Interviewer: The target is CsgC, a curli assembly protein from Pontibacter, or possibly one domain of it.

Its sequence: MIMFNVDNIAPTASQCMAHMNIQRGNGLLVVSGMFENKSPQTVYLSYKFKCIRVSATGRSANSQSGSFVAAPDQIVSFSKTSLCIRPSDSYDLLLEIYDGKLLLASQALAVPQL

The starting minibinder, 69 residues long: DPVEIEIRVGDTIVRKSLPEDISDEEFNEQLFLALRDLQEQFPGARARIRIRIDGQPFEMVLTFPPAPN

In silico complex, binder last:
């Protein structure tokens, strides 16, 4: 029997979607990542989450990373982050999901200055 | 004020207006379902999302996965 090597990650990329959820709070923005595995395989993935805040006085950057497991048809939530939103500032958020070195999905979220 | 969502994929624009008191869970579910529907129609396309909640704008950009083989 010939076993096909399935280390090609392109089929996984074609069968999944990443999404940032937004939750309201009093003066807070809560953002979490969500990943839906529509493939028939359990996947072991990693994420990177970056937030850049720009104010009149400067710029700050925060990042976090981690891993998660998603079974077939599972929706996984991860990386819950709270931001204290000021109208004078802008925020740029980037979520990336990886299988090893392969970027599977990404989403950007901007909270512009008012 | 209602919660407003506008999703733009190429020349297609989808707009939704949701109740001001919508729960966060229902809001995120509605957004997720709208994006899944558009992903099925426009695989591989880039989506731009504008959201307004309580006067606060949010802008999202994502690229839908390509069509499966």
């Amino acid at each position: 029997m010939i076993m096909f090597n399935v280390d090609n990650i392109a089929p996984t990329a074609s069968q999944c979607m990443a999404h940032m959820n937004i939750q309201r709070g009093n003066g807070l923005l809560v953002v979490s990542g969500m990943f839906e595995n529509k493939s028939p395989q359990t996947v072991y993935l990693s994420y990177k989450f970056k937030c850049i805040r720009v104010s009149a006085t400067g710029r700050s950057a925060n990042s976090q990373s981690g891993s998660f497991v998603a079974a077939p048809d599972q929706i996984v939530s991860f990386s819950k982050t709270s931001l204290c939103i000021r109208p004078s500032d802008s925020y740029d958020l980037l979520l990336e999901i990886y299988d090893g070195k392969l970027l599977l999905a990404s989403q950007a979220l901007a909270v512009p200055q008012l | 004020d209602p919660v407003e969502i506008e999703i733009r994929v190429g020349d297609t624009i989808v707009r939704k207006s949701l109740p001001e008191d919508i729960s966060d869970e229902e809001f995120n579910e509605q957004l997720f379902l709208a994006l899944r529907d558009l992903q099925e129609q426009f695989p591989g396309a880039r989506a731009r999302i504008r959201i307004r909640i309580d006067g606060q704008p949010f802008e999202m950009v994502l690229t839908f996965p390509p069509a499966p083989n």

Where does it sit?

Designer: Its first helix lies over the target strand around M17 to R24, and its fourth strand pairs with the target's A108 and A110. All structures and outcomes here are computed, so real binding may differ.

Interviewer: Each step edits the binder's running best. What does P65→F do to complex formation?

Designer: It is predicted to favour it. The loop proline only meets the target's S14, whereas phenylalanine nestles among P11, T12, A13, C16, M17, A18, F35, L104 and A105, apparently filling a largely nonpolar pocket. The binder's Q39 also gains hydrogen bonds to the target backbone. This becomes the running best.

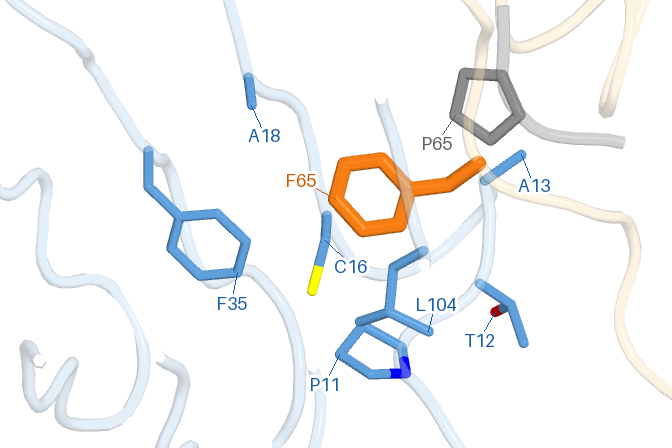
P65→F near target P11, A13, C16, F35 and L104, with the old side chain gray, the new orange and target residues blue. Throughout, dashed lines are the polar contacts of just the one model drawn; the discussion ignores those that don't recur across predictions.

Interviewer: How do F65→L and P66→I affect binding strength?

Designer: Predicted strength decreases. Leucine reaches only the target's L104 and A105, probably underfilling the pocket, and position 66 loses a backbone hydrogen bond to A13. We keep neither.

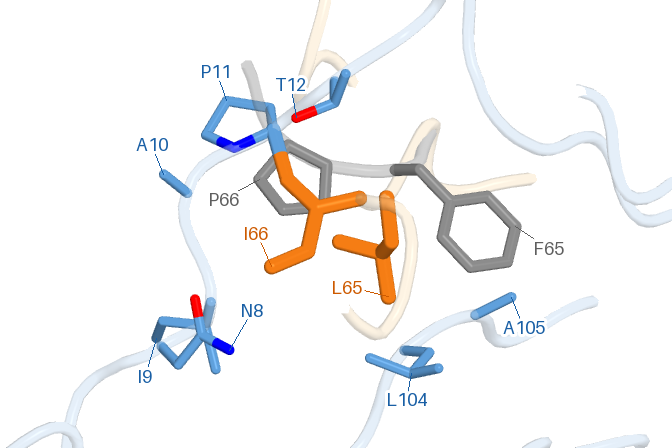
F65→L and P66→I near target P11, T12, L104 and A105.

Interviewer: After L62→P and T63→S, is binding more or less avid?

Designer: Less avid, the model suggests. Serine keeps the backbone bond to the target's S106 and adds another, but proline only grazes Q107. Lacking a backbone NH, it may disturb the strand. Both are dropped.

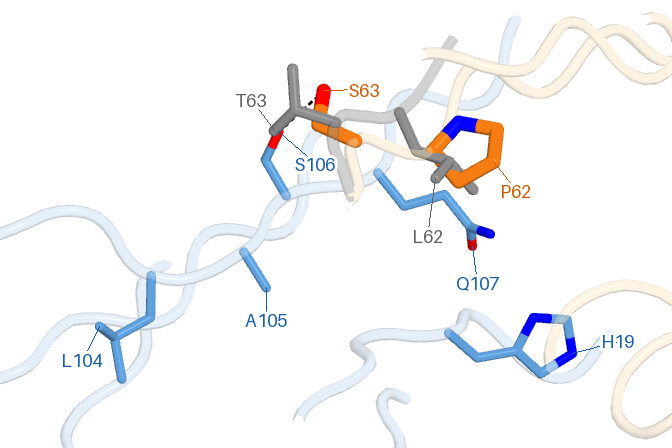
L62→P and T63→S near target S106 and Q107.

Interviewer: Before I order F32→Y with F64→A, do they hurt?

Designer: Yes, predicted binding suffers badly. Tyrosine hydrogen-bonds to the target's E36, but the binder's R36 loses its salt bridge there, perhaps through competition. Alanine gives up a faint contact with M17. Either edit could be responsible.

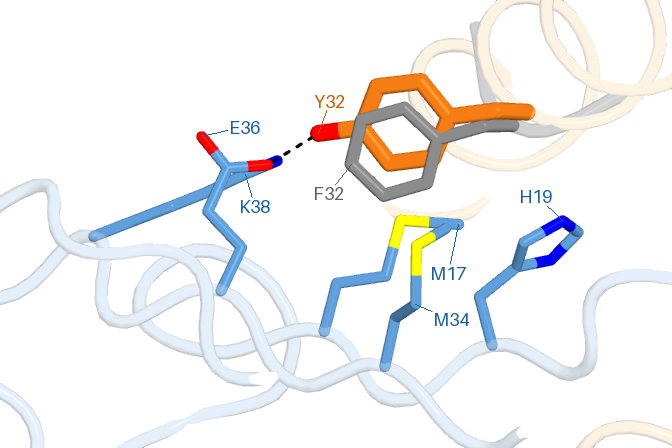
F32→Y near target M17, H19 and E36.

Interviewer: Is binding gained or reduced with Q56→R?

Designer: Neither; the prediction is about unchanged. Arginine keeps glutamine's contacts and reaches the target's I85 and the backbone of R86 and D89. The extra contacts bring no evident benefit, so Q56 stays.

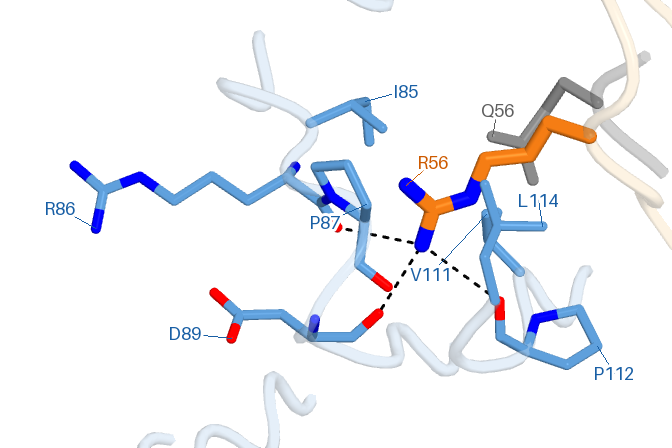
Q56→R near target I85, R86, D89 and P112.

Interviewer: What happens to complex formation with D24→L and M60→S?

Designer: It is predicted to be disfavoured. Leucine loses the hydrogen bond to the backbone of the target's R24. Serine bonds to Q107 and A108, but probably covers the nonpolar L109 less well than methionine. Neither stays.

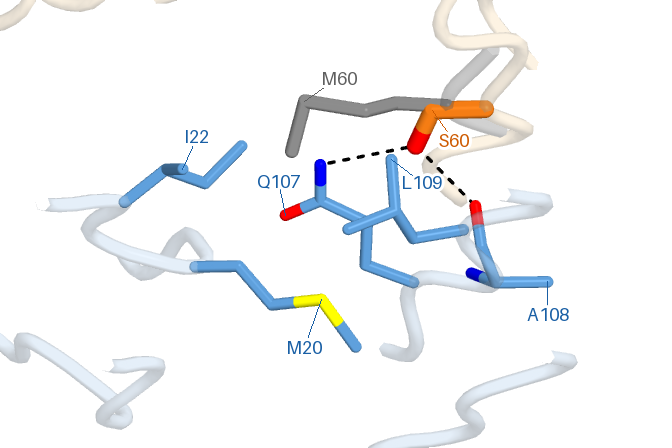
M60→S near target Q107, A108 and L109.

Interviewer: What is the impact of D54→S and F65→Y on strength?

Designer: Expected strength falls. Serine gives up a salt bridge with the target's R24. Tyrosine retains only A13 and L104 in the pocket, which may not accommodate its hydroxyl. The running best stands.

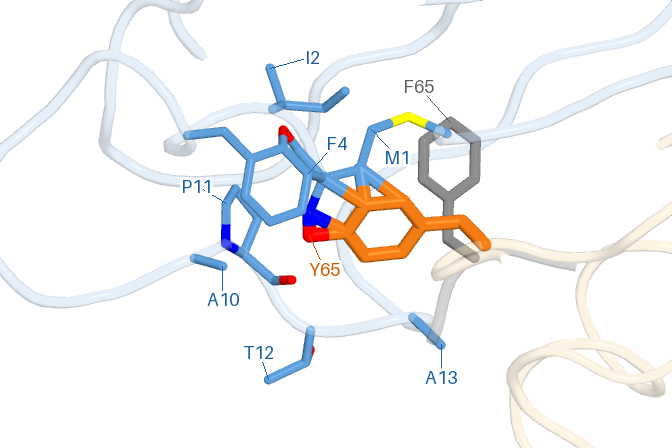
F65→Y near target A10, P11, T12 and A13.

Interviewer: More or less avid with L35→V and F58→E?

Designer: Much less, by prediction, with no reliable placement for the binder. L35 rested on the target's M17, and F58 on R24, L29, L109 and V111. A charge on that mostly greasy patch is plausibly costly, though valine also suits helices less well than leucine.

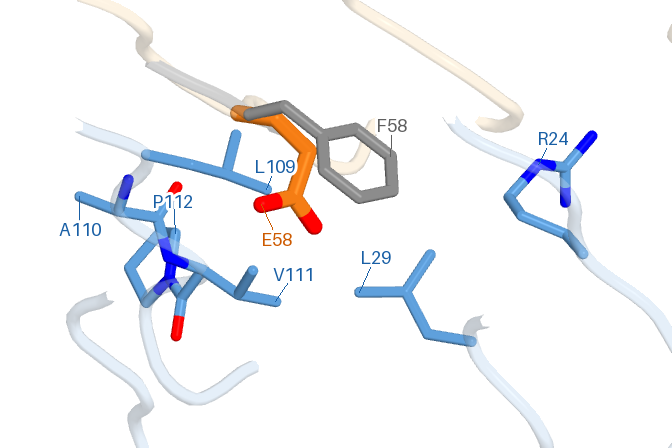
F58→E, laid onto the earlier design's pose, near target L29, L109 and V111.

Interviewer: Would M60→Y with A67→L hurt?

Designer: Yes, severely in the model, which cannot settle on a complex. M60 lay against the target's L109, while A67 just brushed T12. A rigid ring may not fit where flexible methionine does, but the edits aren't separated.

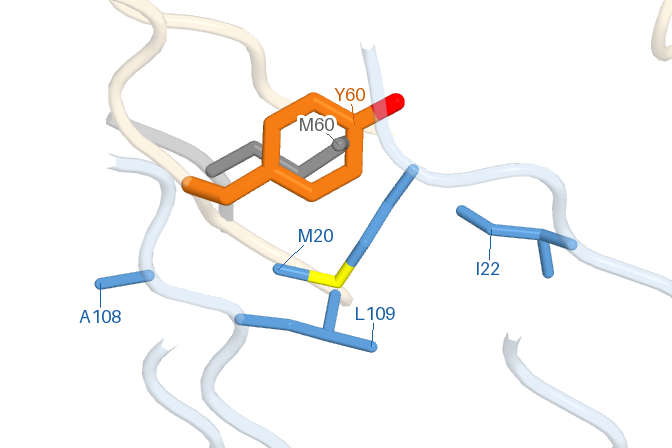
M60→Y near target M20, I22 and L109.

Interviewer: Gained or reduced with N28→K and F58→W?

Designer: Greatly reduced, as computed, and the docking is uncertain. N28 hydrogen-bonded to the target's N21 and the backbone of I22, an arrangement lysine is unlikely to copy. Tryptophan may also crowd the patch around V111.

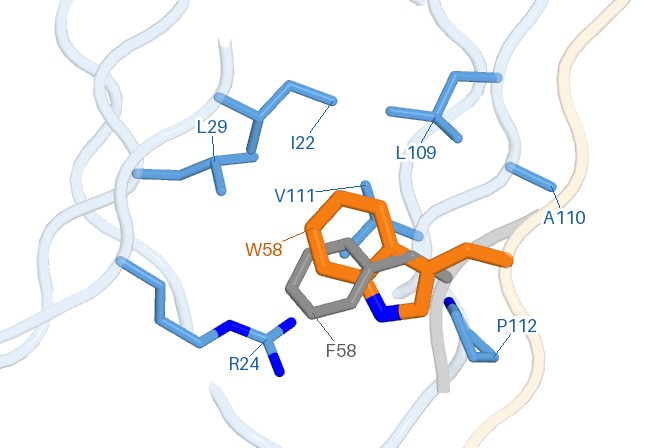
F58→W near target L29, L109 and V111.

Interviewer: How does complex formation fare with F32→S and M60→F?

Designer: It is predicted to be strongly disfavoured, without a dependable pose. Serine removes the ring that covered the target's M17, H19 and E36. Another aromatic at 60 fits the crowding idea without proving it.

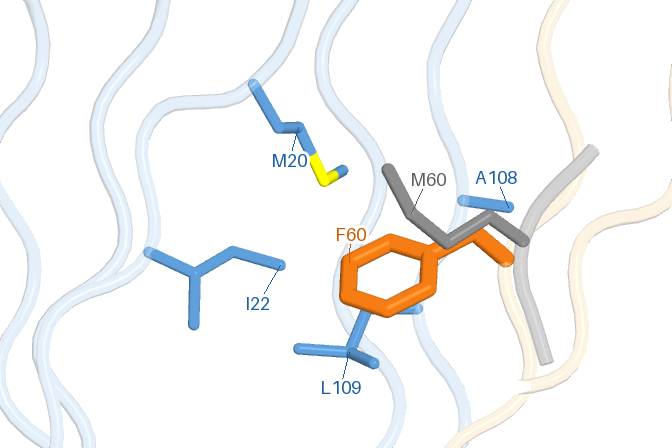
M60→F near target M20, I22 and L109.

Interviewer: What do L35→P and E59→Q do to strength?

Designer: Predicted strength drops sharply, and the binder shifts. Glutamine keeps the backbone bond to the target's A110. Proline loses M17 and probably distorts the helix, whose Q39 lets go of the target's A13.

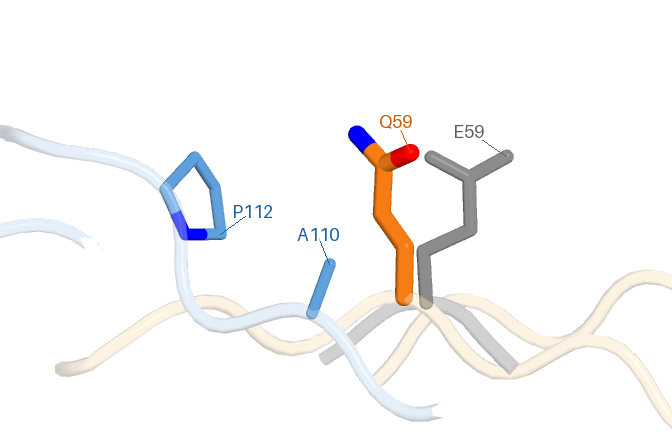
E59→Q near target A110 and P112.

Interviewer: More or less avid after N28→Q and Q56→W?

Designer: Far less, the model suggests, with no trustworthy pose. The longer amide may miss the target's N21 and I22, or tryptophan may fit poorly where Q56 met V111, P112 and L114.

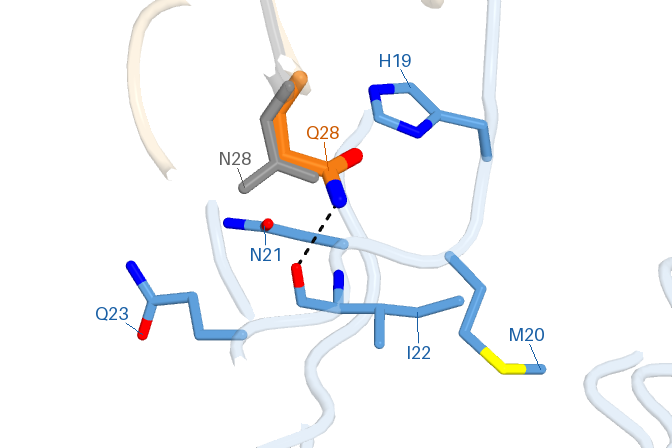
N28→Q near target N21 and I22.

Interviewer: Is there any harm in ordering Q39→A?

Designer: Yes, predicted binding suffers greatly, and the placement becomes uncertain. Glutamine hydrogen-bonded to the backbone of the target's A13 and C16, which alanine's methyl cannot do. As a lone edit, this points to Q39 as an anchor.

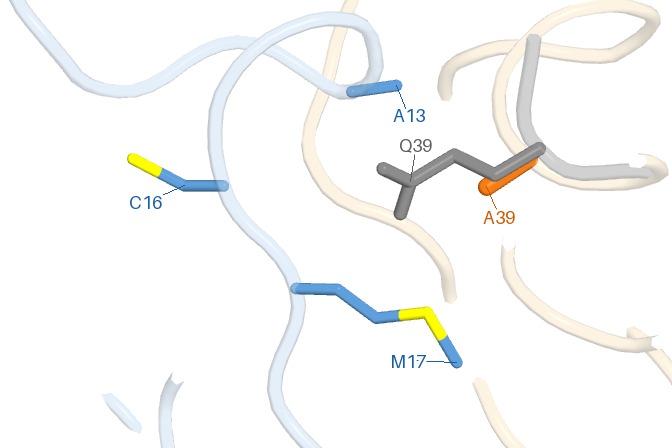
Q39→A near target A13, C16 and M17.

Interviewer: Gained or reduced with F27→L?

Designer: Reduced, in the prediction. This helix phenylalanine only skimmed the target's I22, and leucine makes no lasting contact. That hardly explains the loss; the ring may support the binder's own fold. F27 stays.

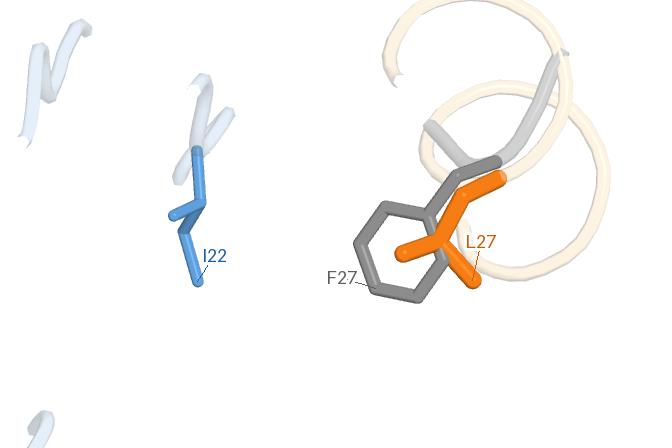
F27→L near target I22.

Interviewer: What about complex formation with L62→A and P68→A?

Designer: It is predicted to be strongly favoured. Position 62 now only grazes the target's Q107, position 68 still rests on T12, and the binder's F65 additionally reaches I97. The trimmed strand or freer tail may seat that ring better, but the contacts explain little. Both edits enter the running best.

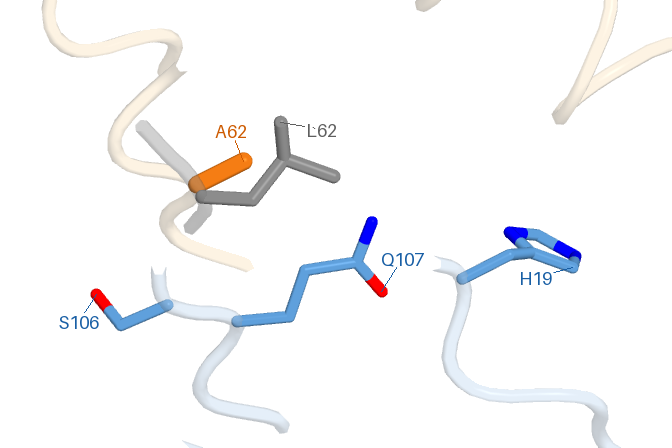
L62→A near target H19, S106 and Q107.

Interviewer: How does strength respond to D24→W and F58→L?

Designer: Predicted strength increases. Tryptophan gives up a salt bridge with the target's R24 but keeps the bond to its backbone and spreads over I22, Q23 and R24. Leucine loses L109 and holds V111. The broader cover at 24 may help, though neither edit is tested alone. Both carry forward.

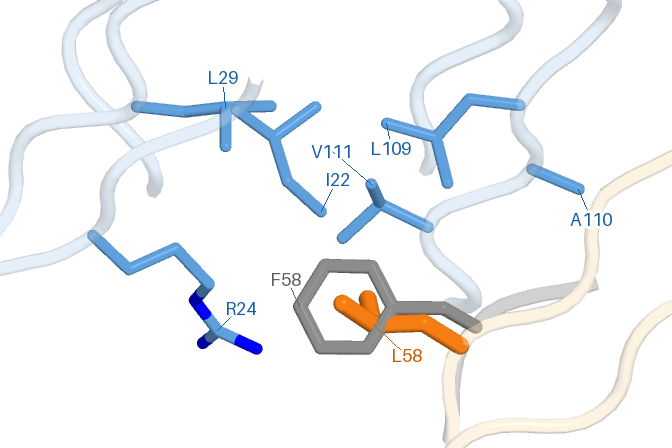
F58→L near target L29, L109 and V111.

Interviewer: More or less avid with R36→F and A62→S?

Designer: Much less, as modelled. Phenylalanine touches the target's S14, M17 and K38 but forfeits the salt bridge to E36, which probably outweighs removing a like charge near K38. Serine's new hydrogen bond to Q107 doesn't rescue the pair.

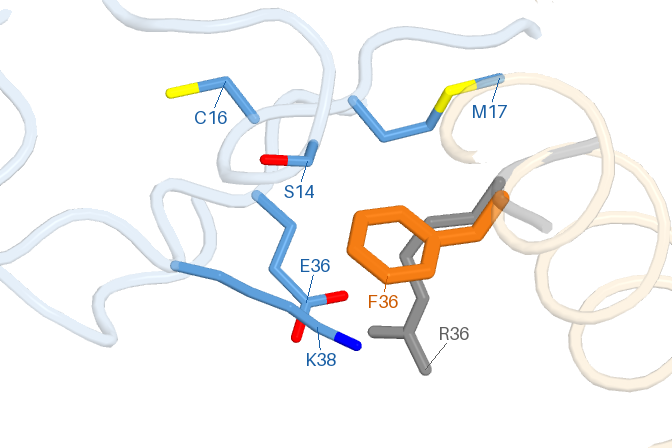
R36→F near target M17, E36 and K38.

Interviewer: Which design is best overall?

Designer: The one carrying P65→F, L62→A, P68→A, D24→W and F58→L. It is predicted to bind far better than the start, with a confidently modelled interface.

Its sequence: DPVEIEIRVGDTIVRKSLPEDISWEEFNEQLFLALRDLQEQFPGARARIRIRIDGQPLEMVATFFPAAN

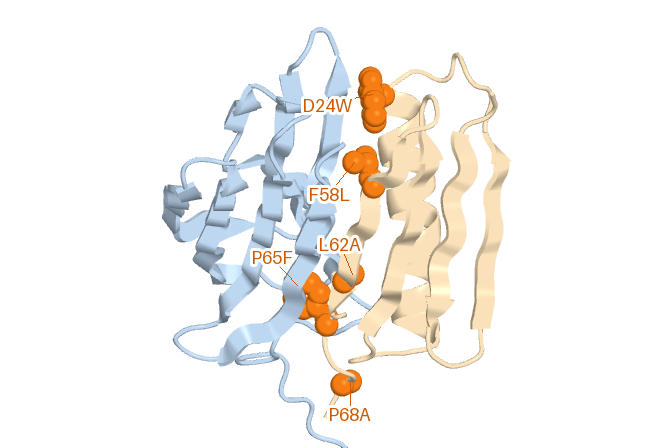
The whole final complex, target pale blue and binder pale orange, with side chains that differ from the start as orange spheres.

Interviewer: What does this target want from a binder?

Designer: The clearest preferences in the predictions are phenylalanine at binder position 65, filling the pocket around the target's F35 and L104, and glutamine at 39, bonding to the target backbone at A13 and C16. They also favour an intact strand, with binder residues 59, 61 and 63 paired to the target's A110, A108 and S106.

Paired edits give weaker evidence. On the binder's helix they favour tryptophan at 24, a short amide at 28, phenylalanine at 32, leucine at 35 and arginine at 36 opposite the target's E36. Along its strand and tail they favour a moderately sized hydrophobe at 58, methionine at 60, and alanines at 62 and 68.

The predictions argue against prolines within the helix or strand, charge or extra bulk at 58, rings at 60, and shrinking F27. Added polar contacts alone are no sign of better predicted binding.